The target was an HK97-gp10 family putative phage morphogenesis protein from Oscillospiraceae.

Target sequence: MAKFTVAGLDDVQEAMLRRDKATMEAVPEMLKAGGEVIKSAFQEETAKLNSTGRGTGALTASIKVSAVKERDGGKFVEIAPTGTDRHGVRNAEKGFVLNYGRSNMPARPWFTAANAKAADKATEEMRRVWEEKQNGR

Starting binder sequence: SVLLAEPRFFNAEDPADPKPRDSITLRIRDFDSLEDARAYLEKKRAYLASPAVQAFLRRYPGMPDPRPEVDAALAEVRRALAR

Modelled complex:
Amino acid sequence: MAKFTVAGLDDVQEAMLRRDKATMEAVPEMLKAGGEVIKSAFQEETAKLNSTGRGTGALTASIKVSAVKERDGGKFVEIAPTGTDRHGVRNAEKGFVLNYGRSNMPARPWFTAANAKAADKATEEMRRVWEEKQNGR
Amino acid sequence: SVLLAEPRFFNAEDPADPKPRDSITLRIRDFDSLEDARAYLEKKRAYLASPAVQAFLRRYPGMPDPRPEVDAALAEVRRALAR
Repeated sequence: MAKFTVAGLDDVQEAMLRRDKATMEAVPEMLKAGGEVIKSAFQEETAKLNSTGRGTGALTASIKVSAVKERDGGKFVEIAPTGTDRHGVRNAEKGFVLNYGRSNMPARPWFTAANAKAADKATEEMRRVWEEKQNGR
Repeated sequence: SVLLAEPRFFNAEDPADPKPRDSITLRIRDFDSLEDARAYLEKKRAYLASPAVQAFLRRYPGMPDPRPEVDAALAEVRRALAR
């Protein structure tokens, strides 16, 4: 299940409104750390599919956390399968089809499962990194 | 500033031609106010209702409609604005 979070790190949100230097400097590190939690969940769930012998190792290996990017006044990372296989098929499309299935193939909902378990953990990890930066660690 | 975590179900690099891609965008946005966060979510909801996205959803009927999740986030922002 997809989830949008608007609030949830209230102390971080307040510090950003004050333009707190330590909080603003922590943002790239928070995003990278949260992204690694999500990447690990993607890799764990796609690796479970490897028992089918479909070459899901290539899909698992293709999952990356992007560099920190900036758009429309915000900073972000993206966590997704990247690149193409040796046949020119996008790994992102292969993962999508595995998750939702086709008329002749049952769904194997690796993304849905990973999303359900990773979103809160990523938020917790970002808070932990933020707290370390506030404490000078 | 408003912290957003956004599951994405397609690549909208070309808004007229979304491509299948399950991803999570983990975003920290520097909104000046909750009103700006509401405006962002309303724009996102309008895009999800657009002909391009509706055609994508019809092509991939196993994919859940993302609009209820955006509506839930809008409700949270609206409650915060009412305080």

All structures and effects described here were computed rather than measured, and may not reflect real binding.

## Round 1: Ser1 to Phe, Ile24 to Thr

The bottom line on Ser1 to Phe with Ile24 to Thr was poorer predicted binding than the starting design, which remained the baseline. The binder's loop residue Ile24 had packed against target Ile38, Phe42, Phe111 and Asn115. Threonine kept the backbone hydrogen bond to target Ile79 and added a bond to Asn115, but lost both of those phenylalanines. Position 1 only grazed the target either way, so the likelier cause was a polar group in a greasy pocket.

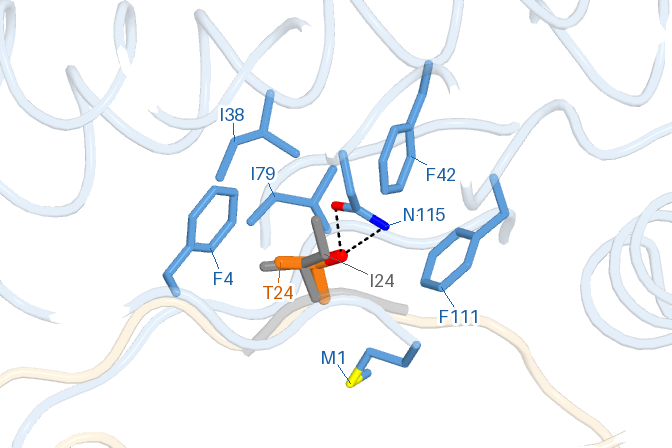
Ile24 to Thr near target Ile38, Phe42, Phe111 and Asn115, with the old side chain gray, the new one orange and target residues blue. Here and below, any dashes link polar atoms that lie close in one sampled model; the text goes by what most predictions agree on, which may be fewer bonds.

## Round 2: Arg8 to Lys, Glu69 to Val

The Arg8 to Lys and Glu69 to Val edits spared predicted affinity, and neither was kept. Neither basic residue at loop position 8 held a steady contact. On the binder's third helix, position 69 exchanged packing on target Ala2 and Phe4 for packing on Met1, apparently an even trade.

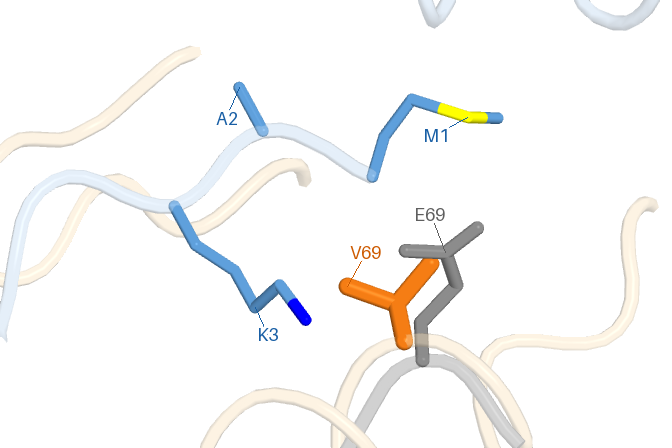
Glu69 to Val near target Met1, Ala2 and Lys3, with the old binder overlaid on the new pose.

## Round 3: Arg29 to Asn

Computationally, the binder carrying Arg29 to Asn bound comparably to the baseline, which stayed in place. From the binder's second strand, arginine had hydrogen-bonded to the backbone of target Asp72. The shorter asparagine only brushed the target, but binder Leu26 and Arg27 gained packing, which may have compensated.

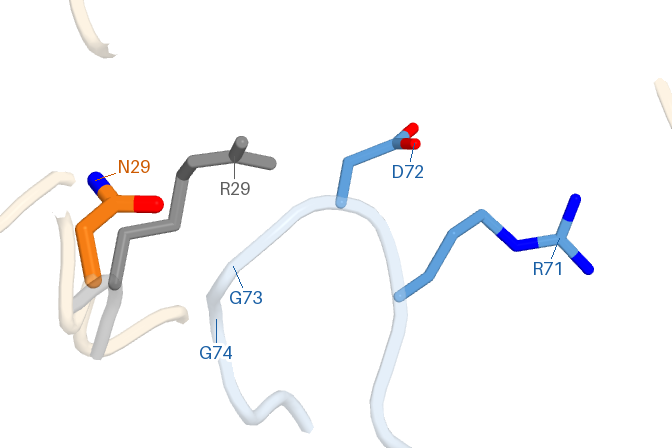
Arg29 to Asn beside target Arg71, Asp72, Gly73 and Gly74.

## Round 4: Thr25 to Val

With Thr25 to Val introduced, predicted affinity held steady, and the edit was set aside. This binder loop residue had rested on target Phe76, and valine touched Glu78 as well. The two side chains have nearly the same shape, so the threonine hydroxyl seemed to contribute little.

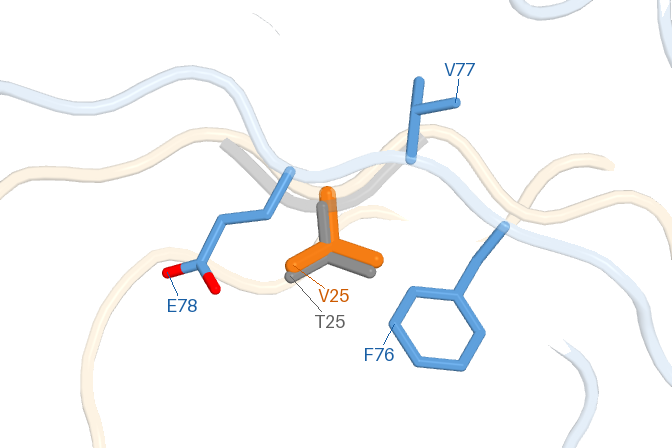
Thr25 to Val against target Phe76, Val77 and Glu78.

## Round 5: Ala5 to Arg, Glu69 to Gln

The variant with Ala5 to Arg and Glu69 to Gln showed no change in modelled affinity and was not adopted. Ala5, on the binder's first strand, had hardly reached the target. Arginine paired backbones with target Thr5, hydrogen-bonded to Thr5 and Asn115, and packed on Ala119. Meanwhile Gln69 moved from target Ala2 and Phe4 to Met1, and binder Ser23 lost its bond to target Glu78, so gains and losses may have cancelled.

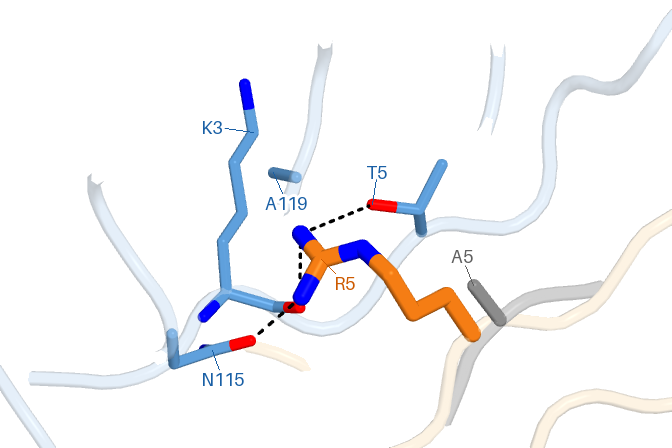
Ala5 to Arg among target Lys3, Thr5, Asn115 and Ala119.

## Round 6: Ala5 to Met

For Ala5 to Met, the bottom line was that predicted binding was unaffected, leaving the baseline as it was. The long, flexible methionine reached target Met126 as the pose shifted, but did not pair backbones with Thr5. Added hydrophobic bulk alone did not appear to be enough.

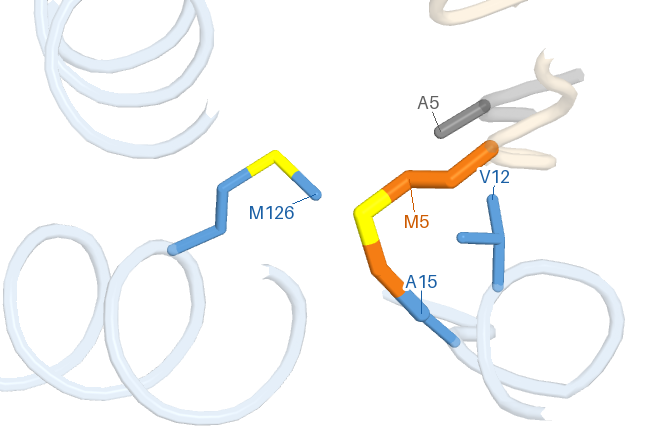
Ala5 to Met near target Val12, Ala15 and Met126, with the old binder overlaid on the new pose.

## Round 7: Ala5 to Val

The Ala5 to Val edit greatly boosted predicted affinity, and this design became the baseline. Where alanine had made only glancing contact, valine formed a backbone hydrogen bond with target Thr5 and packed on Thr5 and Ala119. Nearby, binder Leu3 settled against target Ala7, Thr123 and Met126.

Valine branches at its beta carbon and favors an extended backbone, so it plausibly steadied the whole strand. Arginine had made the same backbone bond without a net gain, albeit alongside another edit, suggesting that compact fit mattered too.

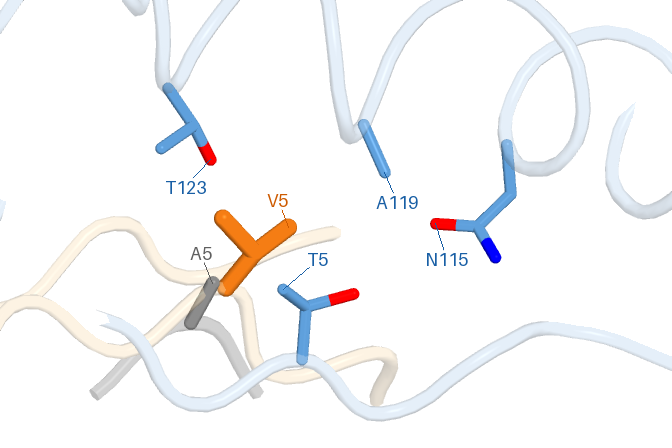
Ala5 to Val among target Thr5, Asn115, Ala119 and Thr123.

## Round 8: Asp22 to Trp, Ser23 to Ile

In the calculations, the binder carrying Asp22 to Trp and Ser23 to Ile bound less favorably than the baseline, and both edits were dropped. In the binder's loop, Asp22 had packed on target Phe96, Tyr100 and Phe111 and hydrogen-bonded to Tyr100. Tryptophan kept the packing but lost the bond, while position 23 moved from target Ala80 to Glu78. Binder Leu3 and Val5 also lost packing, so the cost may have extended beyond the loop.

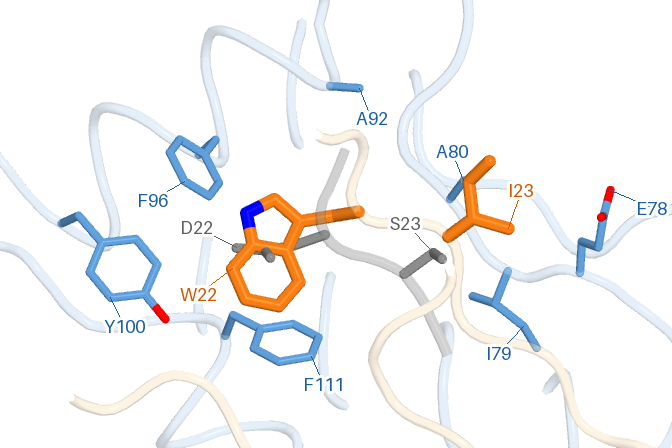
Asp22 to Trp and Ser23 to Ile near target Glu78, Ala80, Phe96, Tyr100 and Phe111.

## Round 9: Ile24 to Val

Once Ile24 to Val was introduced, predicted affinity fell sharply, and isoleucine was retained. Valine still touched target Ile38, Phe42 and Phe111 and bonded to the Ile79 backbone, but no longer reached Asn115. Binder Val5 also lost target Ala119, and binder Asp22 lost its bond to Tyr100. Valine is only one carbon smaller, so together with round 1 this suggested a pocket that needed to be fully filled.

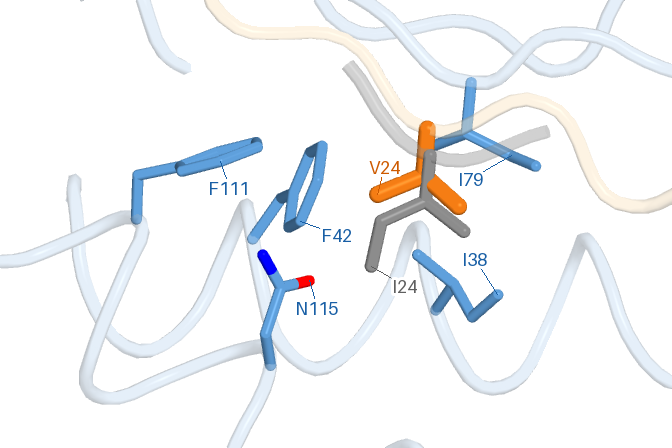
Ile24 to Val among target Ile38, Phe42, Ile79, Phe111 and Asn115.

## Round 10: Pro7 to Leu

The Pro7 to Leu variant, modelled against the target, showed a large loss in affinity and was discarded. On the binder's first strand, proline had packed against target Ala2, Lys3, Phe4 and Phe111. Leucine kept only Lys3, despite adding a backbone bond to it. The pose shifted, and binder Leu3 left target Ala7 and Thr123. Proline's rigid ring may have been holding the strand in position.

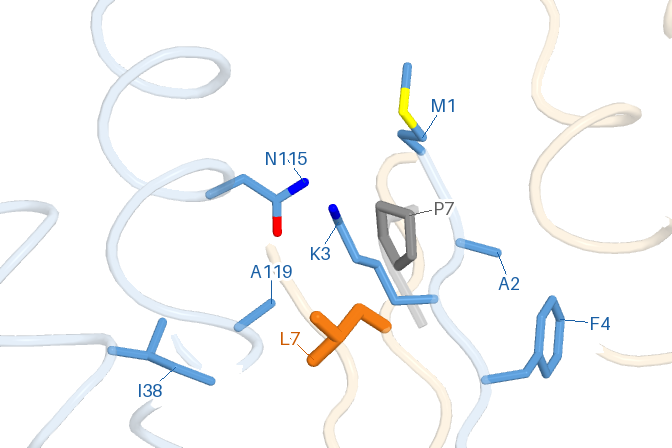
Pro7 to Leu near target Ala2, Lys3, Phe4 and Asn115.

## Round 11: Lys44 to Trp, Gly62 to Trp

The verdict on Lys44 to Trp with Gly62 to Trp was poorer predicted binding, so the baseline stood. Position 44, in the binder's first helix, packed on target Phe4 before and after. In a binder loop, Gly62 had skimmed target Tyr100, whereas tryptophan packed on Asn99 and Tyr100 and made a backbone bond to Thr112. However, binder Leu3 lost target Ala7, Thr123 and Met126, hinting that the added bulk disturbed the first strand.

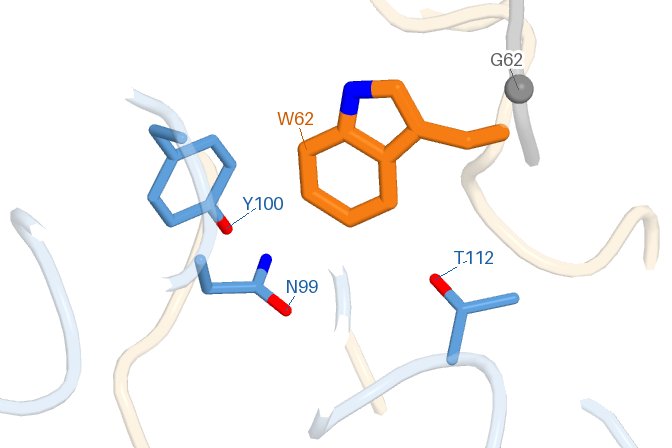
Gly62 to Trp near target Asn99, Tyr100 and Thr112, with the old binder overlaid on the new pose.

## Round 12: Arg8 to Ala, Gly62 to Ser

Together, Arg8 to Ala and Gly62 to Ser boosted predicted affinity, and both joined Val5 in the new baseline. Arg8 had grazed target Phe111, while alanine had no steady contact. Ser62 turned a faint touch on target Tyr100 into a hydrogen bond with its backbone.

The pose also shifted, with the binder's second strand sliding along by two residues. Binder Leu26 took over the pocket at target Ile38, Phe42 and Phe111, and Ile28 took Leu26's former place. Binder Ile24 moved to a site including target Phe96 and Trp110. This round alone could not separate the two edits' contributions.

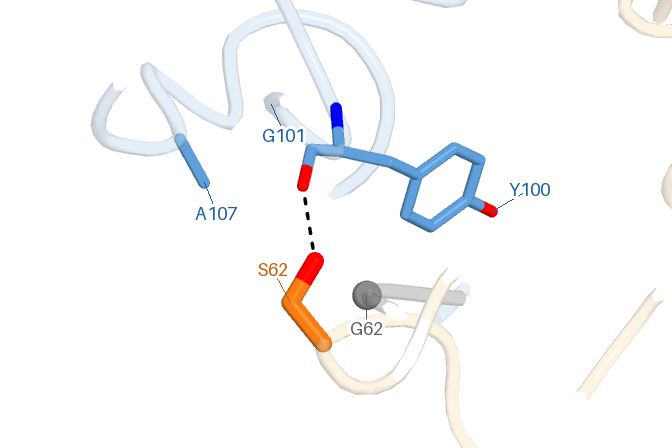
Gly62 to Ser beside target Tyr100, Gly101 and Ala107.

## Round 13: Thr25 to Val

Computationally, the binder carrying Thr25 to Val bound much like the new baseline, and threonine stayed. Binder position 25 now lay on target Glu78 and Ala80, and valine preserved both contacts. As in round 4, the hydroxyl seemed dispensable.

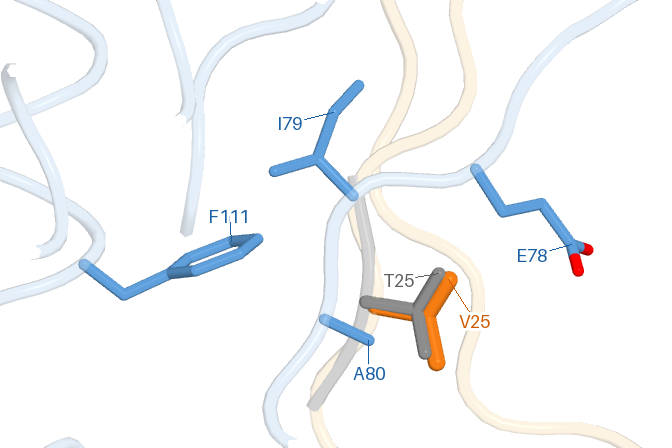
Thr25 to Val near target Glu78, Ile79, Ala80 and Phe111.

## Round 14: Pro7 to Arg

With Pro7 to Arg introduced, predicted affinity fell, and the edit was not kept. Proline had packed on target Ala2 and Phe4. Arginine instead hydrogen-bonded to target Asn115 and packed on Ala119, with the binder in a different pose. Both replacements for proline had now moved the binder, supporting a positioning role for the ring.

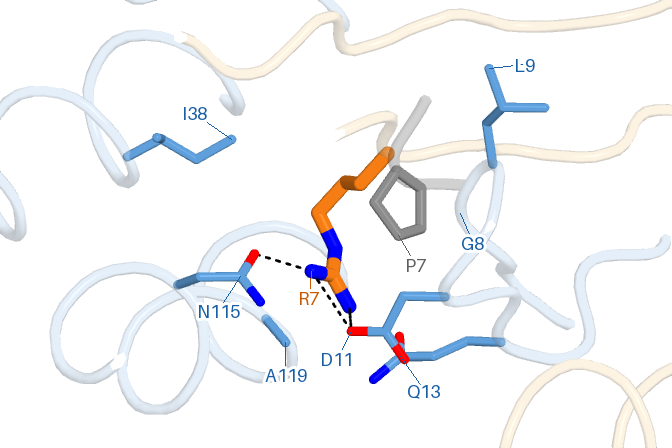
Pro7 to Arg near target Ile38, Asn115 and Ala119, with the old binder overlaid on the new pose.

## Round 15: Ile24 to Thr, Tyr60 to Trp

The variant with Ile24 to Thr and Tyr60 to Trp showed a large loss in modelled affinity and was rejected. Binder Ile24 had nestled among target Pro81, Gly95, Phe96, Asn99, Trp110 and Phe111, bonding to the Ala92 backbone. Threonine left that site as the pose shifted, returning to target Ile38, Ile79 and Asn115. Loop residue Trp60 kept tyrosine's contact with target Phe96 and added Val97. Losing the hydrophobic anchor was the likelier cause, though it was not tested alone.

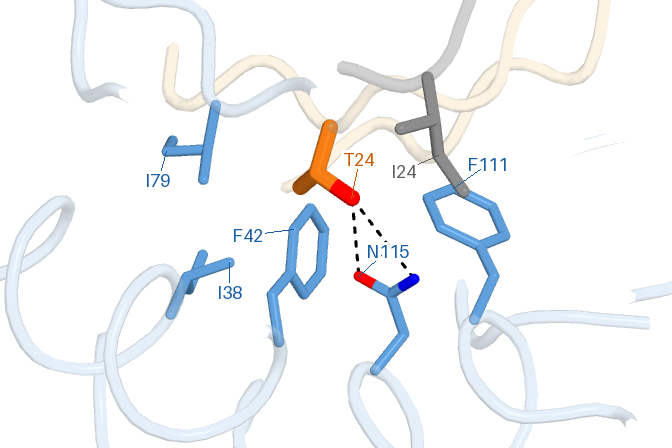
Ile24 to Thr near target Ile38, Ile79 and Asn115, with the old binder overlaid on the new pose.

## Round 16: Ser62 to Gly

The bottom line on Ser62 to Gly was essentially unaffected predicted binding, and serine remained in the baseline. Restoring glycine removed the hydrogen bond to the backbone of target Tyr100 at no evident cost. That pointed to Arg8 to Ala as the more important edit of round 12, although Ala8's lack of contacts left the reason unexplained.

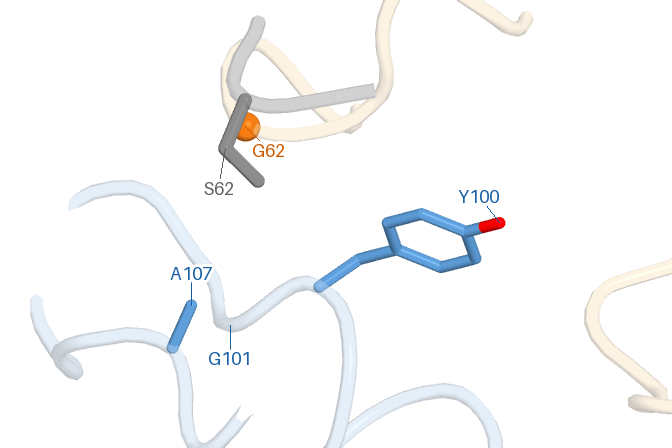
Ser62 to Gly beside target Tyr100, Gly101 and Ala107.

## Round 17: Asp30 to Asn, Phe56 to Arg

The Asp30 to Asn and Phe56 to Arg edits left predicted affinity intact and were not carried forward. On the binder's second strand, Asn30 kept the backbone bond to target Lys75 and the packing on Val27 and Met30, but lost Leu31. In the second helix, Arg56 gave up phenylalanine's contact with target Phe96. Binder Phe10 picked up that ring, possibly covering the loss.

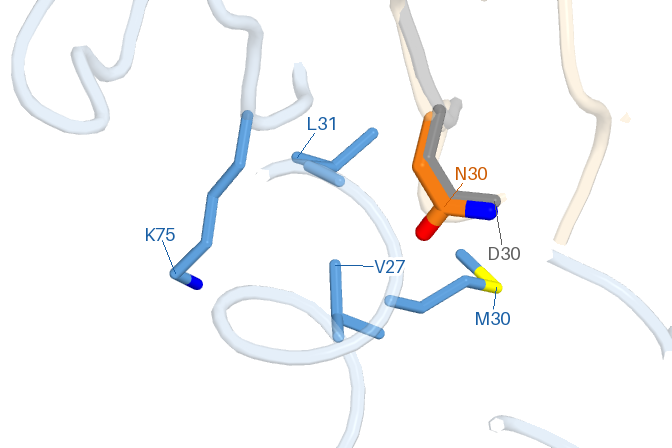
Asp30 to Asn among target Val27, Met30, Leu31 and Lys75.

## Round 18: Pro15 to Lys

The binder carrying Pro15 to Lys was computed to bind comparably to the baseline, which was unchanged. Neither residue at this loop position made steady contact with the target, so the added charge probably had little to act on.

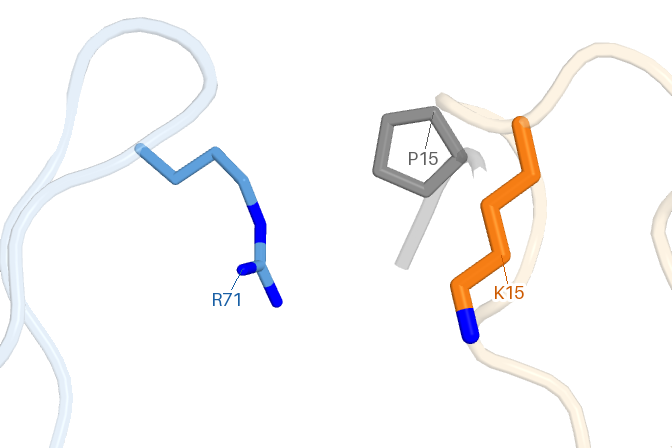
Pro15 to Lys, shown with target Arg71.

## Round 19: Leu4 to Ala, Glu69 to Lys

With Leu4 to Ala and Glu69 to Lys introduced, predicted affinity fell steeply, and both were discarded. Leu4, on the binder's first strand, had packed on target Phe4, and Glu69 on target Lys3 and Phe4. Neither replacement held a steady contact, and the binder adopted a different pose. Trimming the leucine may have loosened the grip on Phe4, and lysine may have been repelled by Lys3, but the two effects were not separated.

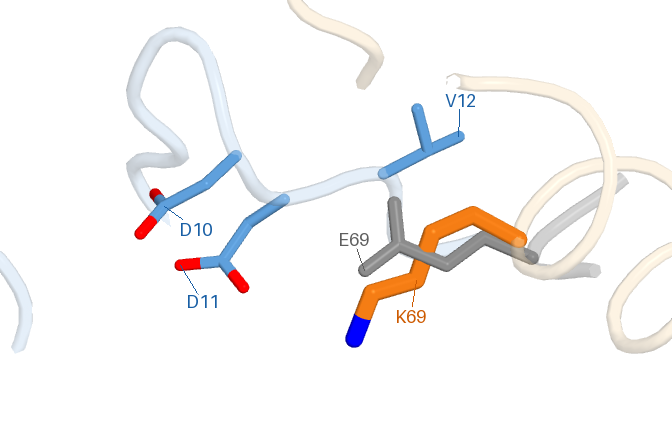
Glu69 to Lys near target Asp10, Asp11 and Val12, with the old binder overlaid on the new pose.

## What the predictions favored

The best design was the baseline from round 12, carrying Ala5 to Val, Arg8 to Ala and Gly62 to Ser. It was predicted to bind far better than the starting design, with a confidently modelled interface.

Final binder sequence: SVLLVEPAFFNAEDPADPKPRDSITLRIRDFDSLEDARAYLEKKRAYLASPAVQAFLRRYPSMPDPRPEVDAALAEVRRALAR

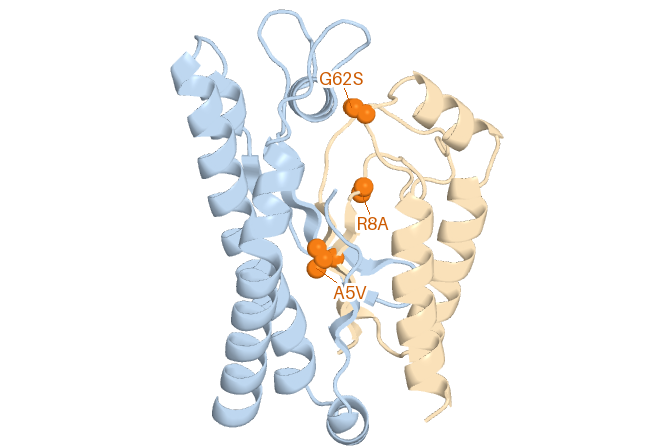
The final complex, with the target pale blue, the binder pale orange and side chains that differ from the start as orange spheres.

The predictions favored two binder strands paired backbone to backbone with the target and supported by close hydrophobic packing. On the first, Leu3 and Val5 bonded to target Ala7 and Thr5. Position 5 did best with compact, branched valine, and position 7 with rigid proline, while alanine at position 8 accompanied the better pose. Target Phe4 was surrounded by binder residues including Leu4, Pro7, Lys44, Glu69 and Val70.

Along the second strand and the loop before it, the models favored large aliphatic side chains: Ile24 against target Phe96 and Trp110, Leu26 against Ile38, Phe42 and Phe111, and Ile28 against Leu31 and Met126. Binder positions 15, 25 and 29 tolerated the substitutions tried, and position 62 accepted glycine or serine.

The predictions argued against a smaller or polar residue at position 24, replacing Pro7, stripping contacts from target Phe4, and adding bulk that unseated the first strand. Extra hydrogen bonds did not reliably improve predicted binding, and did not make up for lost packing.